# Shaping a minibinder for a Peptidase M15A C-terminal domain-containing protein

The surface covered by the binder runs from a helix rich in hydrophobic side chains, across a strand, to the neighbouring loops. It belongs to the target, a Peptidase M15A C-terminal domain-containing protein, and the binder is a helical miniprotein of 85 residues. All structures and binding outcomes here come from computation, not experiment.

Target sequence: MNYTLMRFFEYLLYSNVHFSVTSARRTPEQNKAAGGVPNSQHLVGEAVDIKPYGSTSFSKLLEAIHFFSDNVSPFDQLIIYPTFIHVSFCSRNRRQVIDKRK

Starting binder: DDAIDFDIFVGIINFFQAVKNGGSGLEAARRRSIETASEPSRARLERLFARLMAAYRAGDLEAILAVIRENAPRQYEEFRRILEQ

Structure prediction before any mutation:
């Protein structure tokens, strides 16, 4: 597992947010079934999909992700879907945000 | 080998999130973790959750920590600190 991803999850556990991991490392078959691109960061264990639950709003979870990125370790890619969030970490550190909620 | 299995780590994360929410959703956390995992990890996750949920129902914190130590030895101290806060 990517070390920064582990730090990210430990950070979220210390935070006052509730989340669930809904996708992590994918096989090529899982990736294709999910509609992932052939070079998806899920294939190499750099990305996770998470969603809020319980008392945590979608914006609260996004705030925690941005705080970690700004203060601990920058994300590479953040894709915001209507019901979940894709976030990845690798040495590229693009801080790319793609909002697909429209 | 002591390297953490990604699917096992995700399972432990989902368990702790359900516990933080008062134990509500523990079965959902179990189901989600197994569905997210690759096929080789699913049997191990079923055993992991069976032990964690039994320990949780018993209110046995040391049993929870023992399961975590067996499955995530490199991350045990961090998980112990989280559970103690």

Each round mutates the working design, the best binder so far, and is compared with it.

## 1. Lys20Arg

What happens when arginine replaces Lys20 in binder helix 1?

Result: Predicted binding is essentially unchanged. Lysine hydrogen-bonds to the backbone of target Leu13, Ser15 and Val17. Arginine keeps the Leu13 bond and adds one to target Asn16, while binder Gln17 and Glu78 lose hydrogen bonds. Gains and losses may cancel, and Lys20 stays.

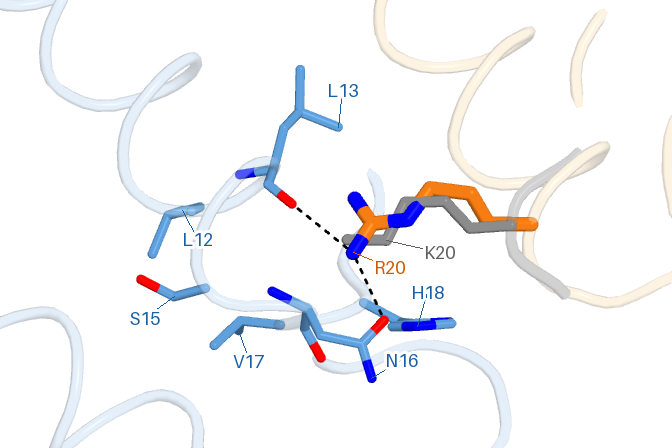
Lys20Arg near target Leu13, Asn16 and His18, with the old side chain gray, the new one orange and target residues blue. These views use one predicted model apiece and draw its polar contacts as dashes; the text follows the consensus of the predictions, so the two can differ.

## 2. Thr36Ala

How does the design respond to trimming Thr36 in binder helix 2?

Result: The modelled interaction is about as strong as before. Alanine still touches target Ser23, and its backbone hydrogen-bonds to that of target Ala24. Threonine's hydroxyl thus seems to contribute little, but the mutation is not adopted.

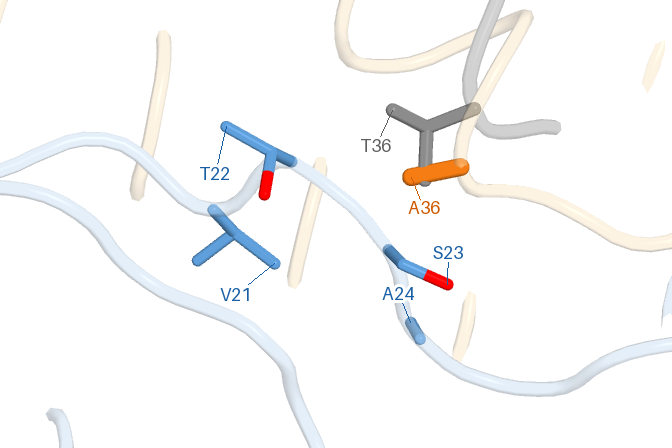
Thr36Ala beside target Val21, Thr22, Ser23 and Ala24.

## 3. Phe79Asn

What if Phe79 in binder helix 5 becomes a small, polar asparagine?

Result: This variant is predicted to bind worse. Phenylalanine rests against Leu13 on the target helix, a natural hydrophobic pairing. The variant cannot be placed reliably on the target, so the loss of that pairing is only a plausible cause. Phe79 remains.

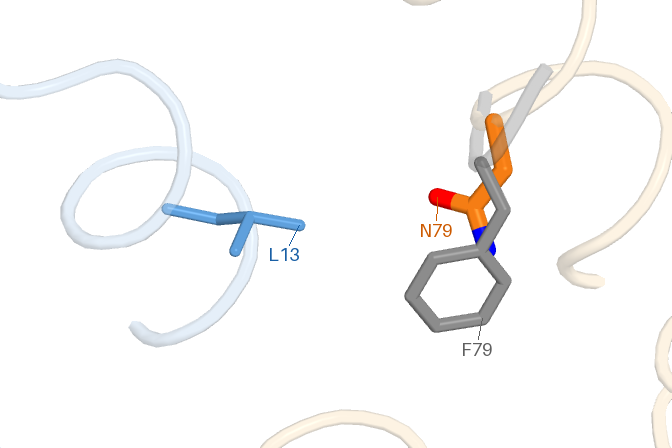
Phe79Asn next to target Leu13.

## 4. Ile4Lys and Arg32Pro

What comes of combining a lysine in binder helix 1 with a proline in helix 2?

Result: Predicted binding is reduced. In the working design, Ile4 touches target Met6, and Arg32 lies against target Val21 and Thr22. Lysine puts charge at a hydrophobic contact and proline can distort a helix, but the variant's position is uncertain and neither can be singled out. Both are dropped.

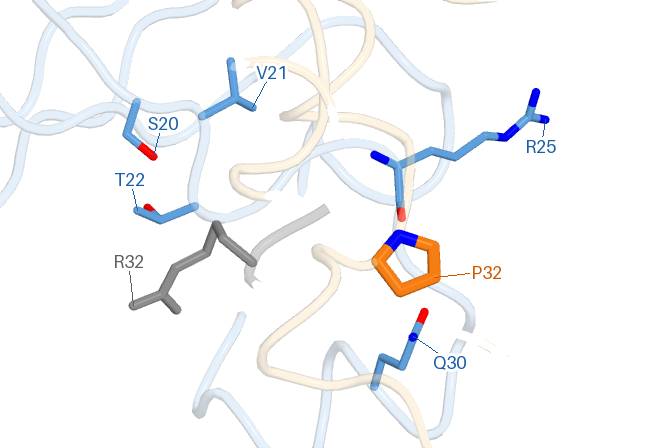
Arg32Pro near target Ser20, Val21 and Thr22, with the variant laid onto the earlier design's pose.

## 5. Phe16Met and Gln17Asn

How do a flexible methionine and a shorter amide fare side by side in binder helix 1?

Result: The modelled interaction gets stronger. Met16 preserves the contact with target Leu13. Asn17 still touches target Phe19 and hydrogen-bonds to its backbone, but gives up target Leu13 and Tyr53. Binder Lys20 trades backbone bonds with target Ser15 and Val17 for a bond to Asn16. These contacts do not clearly explain the gain, and credit belongs to the pair. Both enter the working design.

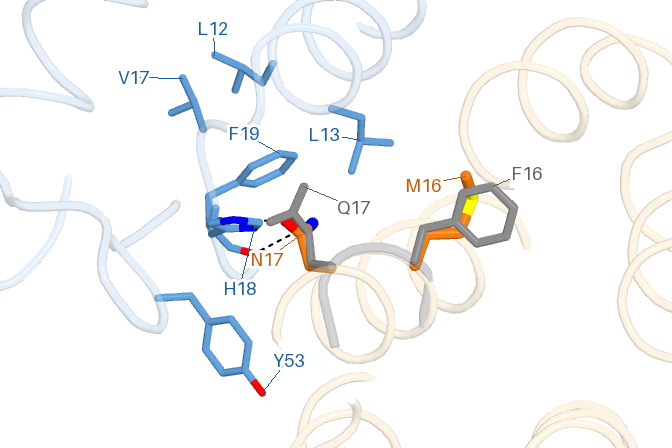
Phe16Met and Gln17Asn among target Leu13, His18, Phe19 and Tyr53.

## 6. Arg32Glu

What does reversing the charge at binder position 32, in helix 2, do?

Result: By the score, the two designs are about level. Arginine sits near the similarly positive target Lys51. Glutamate forms a salt bridge with that lysine, hydrogen-bonds to target Ser20 and still touches Thr22. The cost of removing water from these polar groups may offset their attraction. Arg32 is retained.

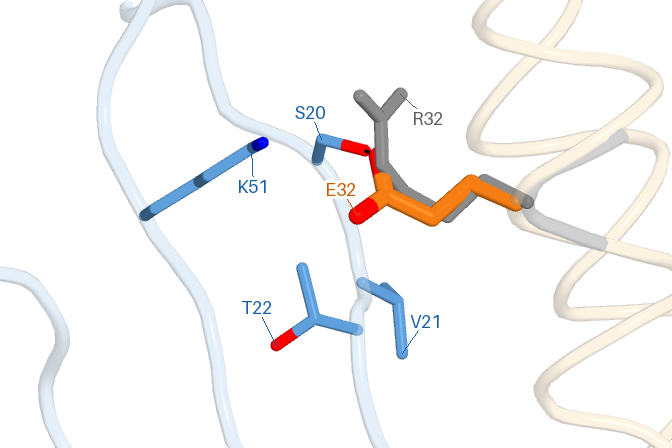
Arg32Glu with target Ser20, Thr22 and Lys51.

## 7. Ile82Trp

What follows when tryptophan replaces Ile82 in binder helix 5?

Result: It makes a poorer predicted binder. Isoleucine lies against target Leu13 and Tyr14. Tryptophan keeps Leu13 but leaves Tyr14 to hydrogen-bond with target His18. The binder moves, separating its Met16 from target Leu13 and its Phe6 from target Arg25. The ring is probably too bulky for the original fit, and Ile82 stays.

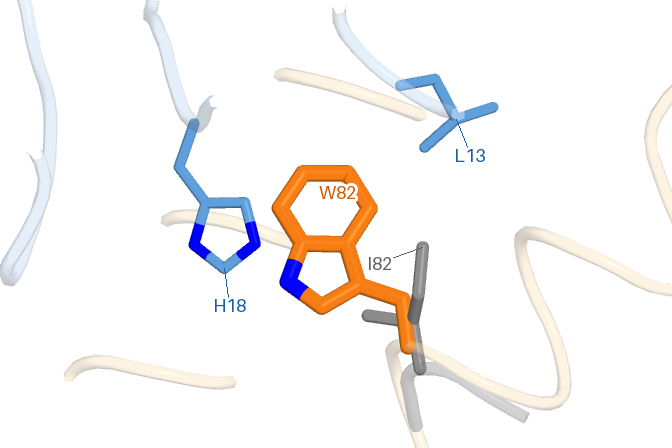
Ile82Trp by target Leu13 and His18, with the old binder laid onto the new pose.

## 8. Phe9Trp

Does a larger ring at position 9 of binder helix 1 make a difference?

Result: Predicted binding holds roughly steady. Both rings touch target Met1, Met6 and Phe9, and tryptophan also reaches target Leu5. This hydrophobic patch apparently accepts extra bulk without rewarding it. The binder keeps phenylalanine.

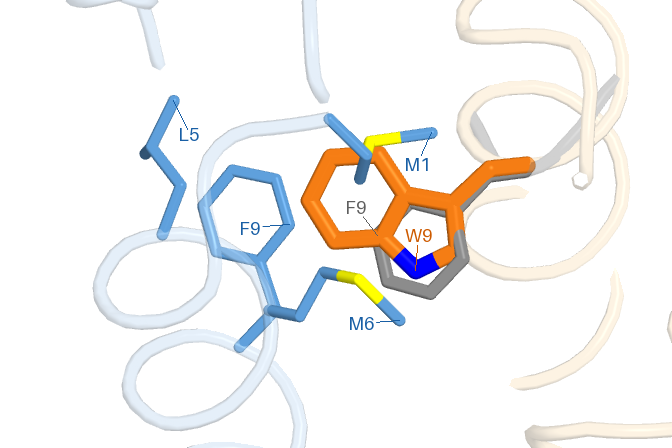
Binder Phe9Trp against target Met1, Leu5, Met6 and Phe9.

## 9. Thr36Ile

What if binder Thr36 gives way to a similarly branched but nonpolar isoleucine?

Result: The variant is predicted to bind far better. Where threonine touches only target Ser23, isoleucine spreads along target Val21, Thr22 and Ser23, and its backbone hydrogen-bonds to target Gln30. Binder Asn14 also settles against target Val21. Covering more of the strand with a hydrophobic group likely drives the gain. Ile36 is carried forward.

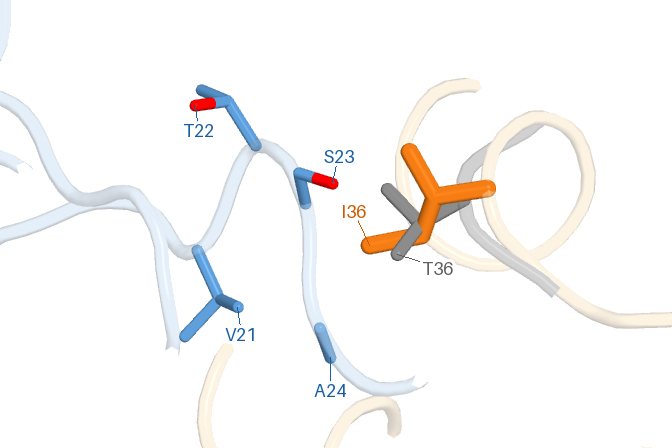
Thr36Ile along target Val21, Thr22 and Ser23.

## 10. Ile36Leu

How does leucine compare with its isomer at binder position 36?

Result: Leucine is inferior by the score. It touches the same strand residues, but the backbones of binder positions 36 and 37 lose their hydrogen bonds to target Gln30. Shape seems to matter alongside hydrophobicity, perhaps because isoleucine branches closer to the backbone. Ile36 remains.

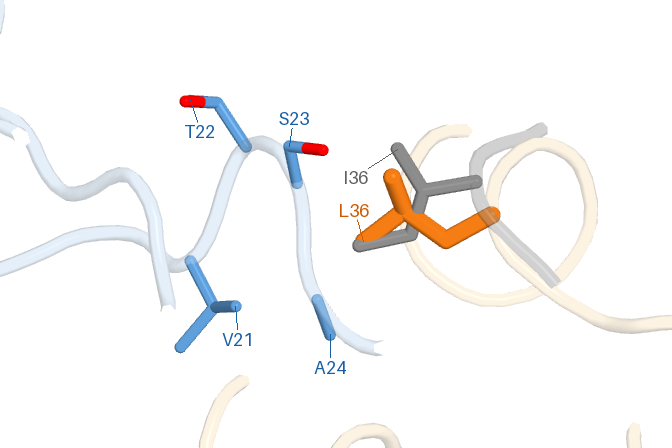
Ile36Leu beside target Val21, Thr22 and Ser23.

## 11. Arg32Pro

What does proline at binder position 32 do on its own?

Result: The modelled interaction gets much weaker. Arginine's contact with target Thr22 vanishes, and proline finds no consistent partner. The binder shifts, and its Asn14 and Asn17 lose their bonds to the backbone of target Val21 and Phe19. Lacking a backbone amide hydrogen, proline may disrupt helix 2. It is set aside.

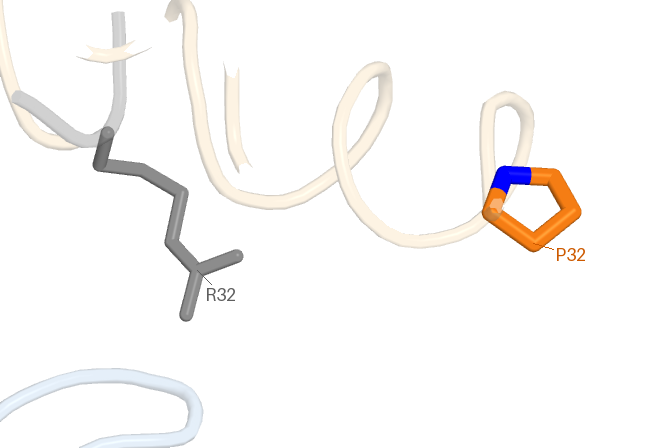
Arg32Pro with the old binder laid onto the new pose and no target residue near enough to draw.

## 12. Asn21Val

What is the effect of a nonpolar valine at position 21 of binder helix 1?

Result: Predicted binding is greatly improved. Asparagine meets only target Tyr53, whereas valine nestles against target His18, Tyr53 and Gly54. Binder Asn17 also gains contact with target Leu13 and His18. A compact hydrocarbon plausibly suits these rings better than an amide that prefers water. Valine joins the working design.

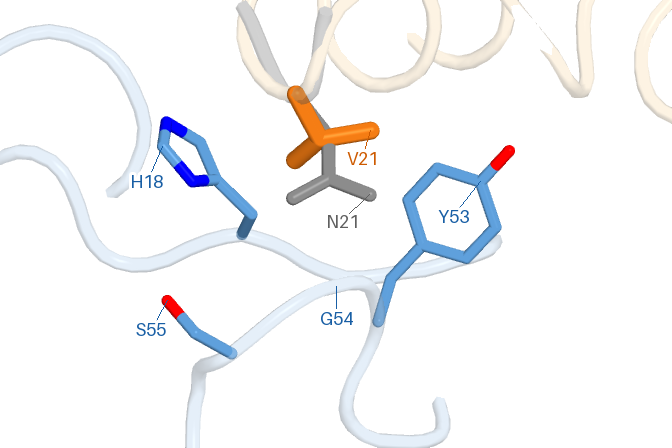
Asn21Val among target His18, Tyr53 and Gly54.

## 13. Ile36Gln

How does a longer, polar glutamine behave at binder position 36?

Result: The design becomes a poorer predicted binder. Glutamine hydrogen-bonds to the backbone of target Ala24, and the bond to target Gln30 survives, but packing against target Val21 and Thr22 is lost. The new bond apparently cannot replace that coverage, so Ile36 stays.

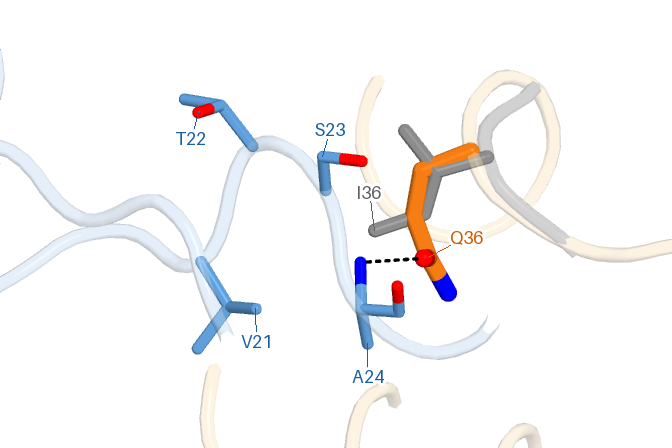
Ile36Gln near target Val21, Thr22 and Ala24.

## 14. Asn14Phe

What happens when an aromatic ring replaces Asn14 in binder helix 1?

Result: Predicted binding is sharply reduced. Asparagine hydrogen-bonds to the backbone of target Val21. Phenylalanine touches the same residue but cannot make that bond, and binder positions 17 and 21 lose contacts too. An unpartnered backbone group and added bulk could both contribute. Asn14 is kept.

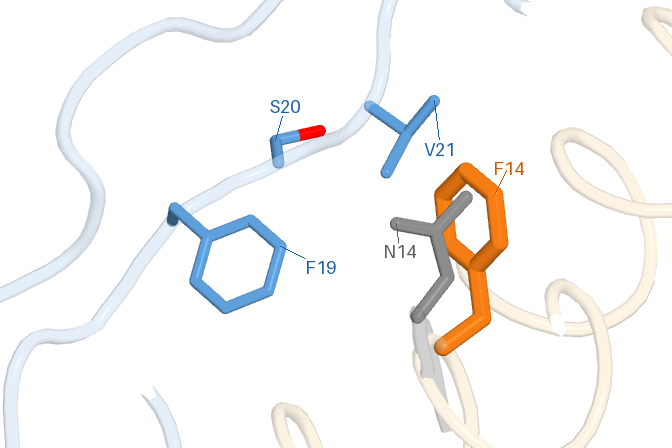
Asn14Phe facing target Phe19, Ser20 and Val21.

## 15. Arg32Met

What about an uncharged, helix-friendly methionine at binder position 32?

Result: This variant is far inferior by the score. The like-charge pairing with target Lys51 disappears, but so does the contact with target Thr22. Methionine has no lasting partner, and the binder repositions. Since arginine and glutamate touch Thr22 while proline and methionine do not, a long polar side chain lying there may matter more than the sign of its charge. Arg32 remains.

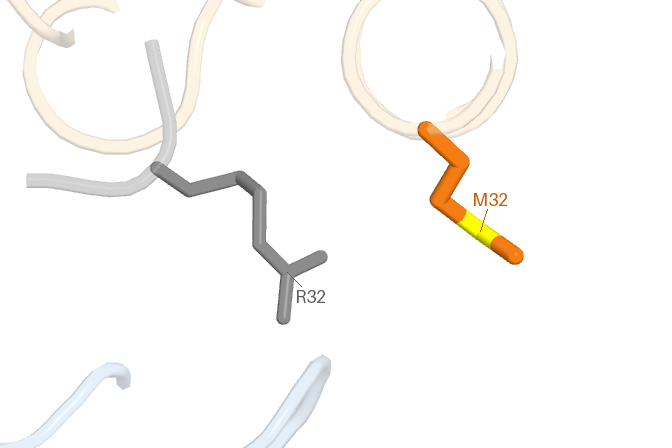
Arg32Met with the old binder laid onto the new pose and no target residue within drawing range.

## 16. Ala37Ser

Does adding a hydroxyl in the loop after binder helix 2 matter?

Result: There is little change in predicted binding. Either residue hydrogen-bonds to target Gln30 through its own backbone, which may explain why the side chain has so little effect. Ala37 stays.

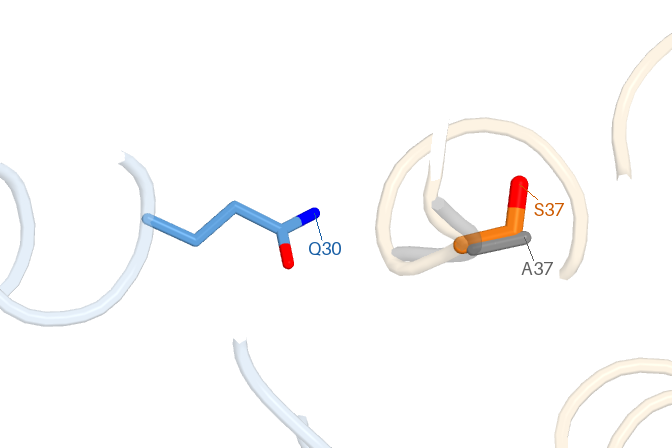
Ala37Ser beside target Gln30.

## 17. Ser38Pro

How does proline fare at position 38 in the same binder loop?

Result: Proline is superior by the score. Serine only grazes target Thr27 and Gln30, while the proline ring rests against target Arg25 and Thr27. Binder Asp7 gains a salt bridge to Arg25, although some helix 1 contacts lapse. Closer packing and a stiffer loop may both help. Pro38 is adopted.

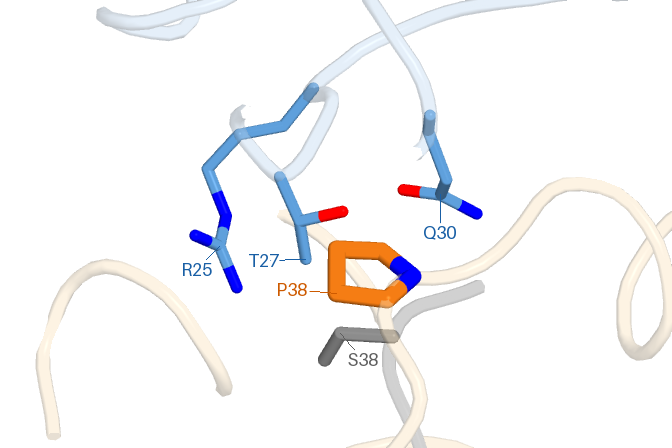
Ser38Pro with target Arg25, Thr27 and Gln30.

## 18. Ile13Val

What does shortening Ile13 in binder helix 1 by one carbon do?

Result: The variant is predicted to bind about equally well. Valine keeps the contacts with target Phe9 and Phe19 and adds target Leu13, while binder Val21 parts from target Gly54. Either branched hydrophobic residue seems to suit this aromatic patch, and Ile13 is retained.

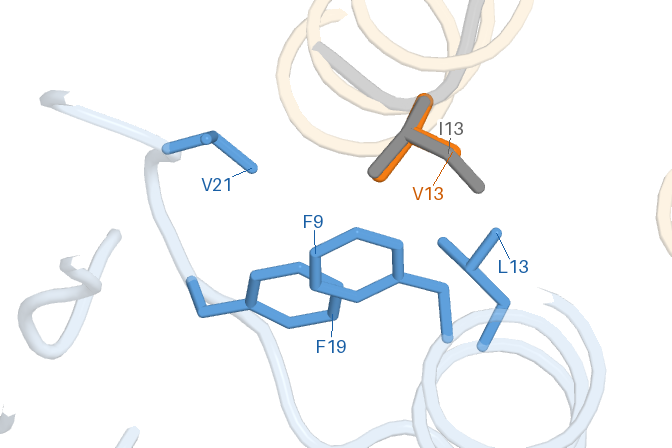
Ile13Val against target Phe9, Leu13, Phe19 and Val21.

## What does this target want from a binder?

The best design overall carries Phe16Met, Gln17Asn, Asn21Val, Thr36Ile and Ser38Pro. It is predicted to bind far better than the start, and its interface is modelled with confidence.

Final binder: DDAIDFDIFVGIINFMNAVKVGGSGLEAARRRSIEIAPEPSRARLERLFARLMAAYRAGDLEAILAVIRENAPRQYEEFRRILEQ

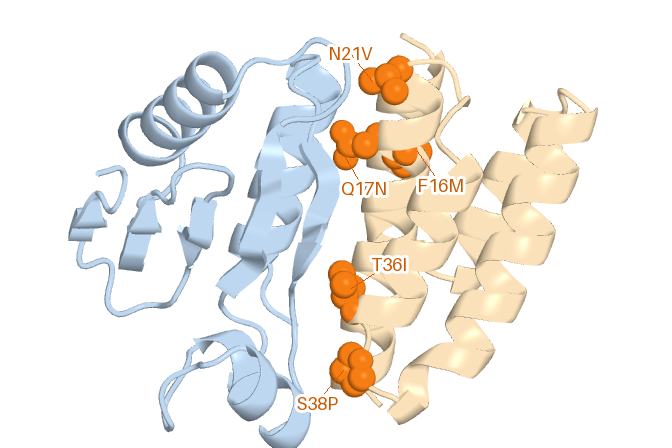
The whole final complex, with the target pale blue, the binder pale orange and side chains that differ from the start as orange spheres.

The predictions most strongly favor compact, branched hydrophobic residues at two binder positions: valine at 21, against target His18, Tyr53 and Gly54, and isoleucine at 36, along target Val21 to Ser23. They also favor proline at binder position 38, against target Arg25 and Thr27.

The target strand's backbone appears to need polar partners, supplied by binder Asn14 at target Val21 and binder Asn17 at target Phe19, though Asn17 is tested only together with Met16. The target helix is met by hydrophobic residues at binder positions 6, 9, 13, 16, 79 and 82, with some latitude in size at 9 and 13. Binder position 32 does comparably with arginine or glutamate against target Thr22.

In the binder, the predictions argue most against phenylalanine at 14 and proline or methionine at 32, and also against leucine or glutamine in place of Ile36, asparagine at 79 and tryptophan at 82. An added hydrogen bond or salt bridge does not reliably help. What they favor is close, well-shaped packing that leaves the bonds to the target strand's backbone intact.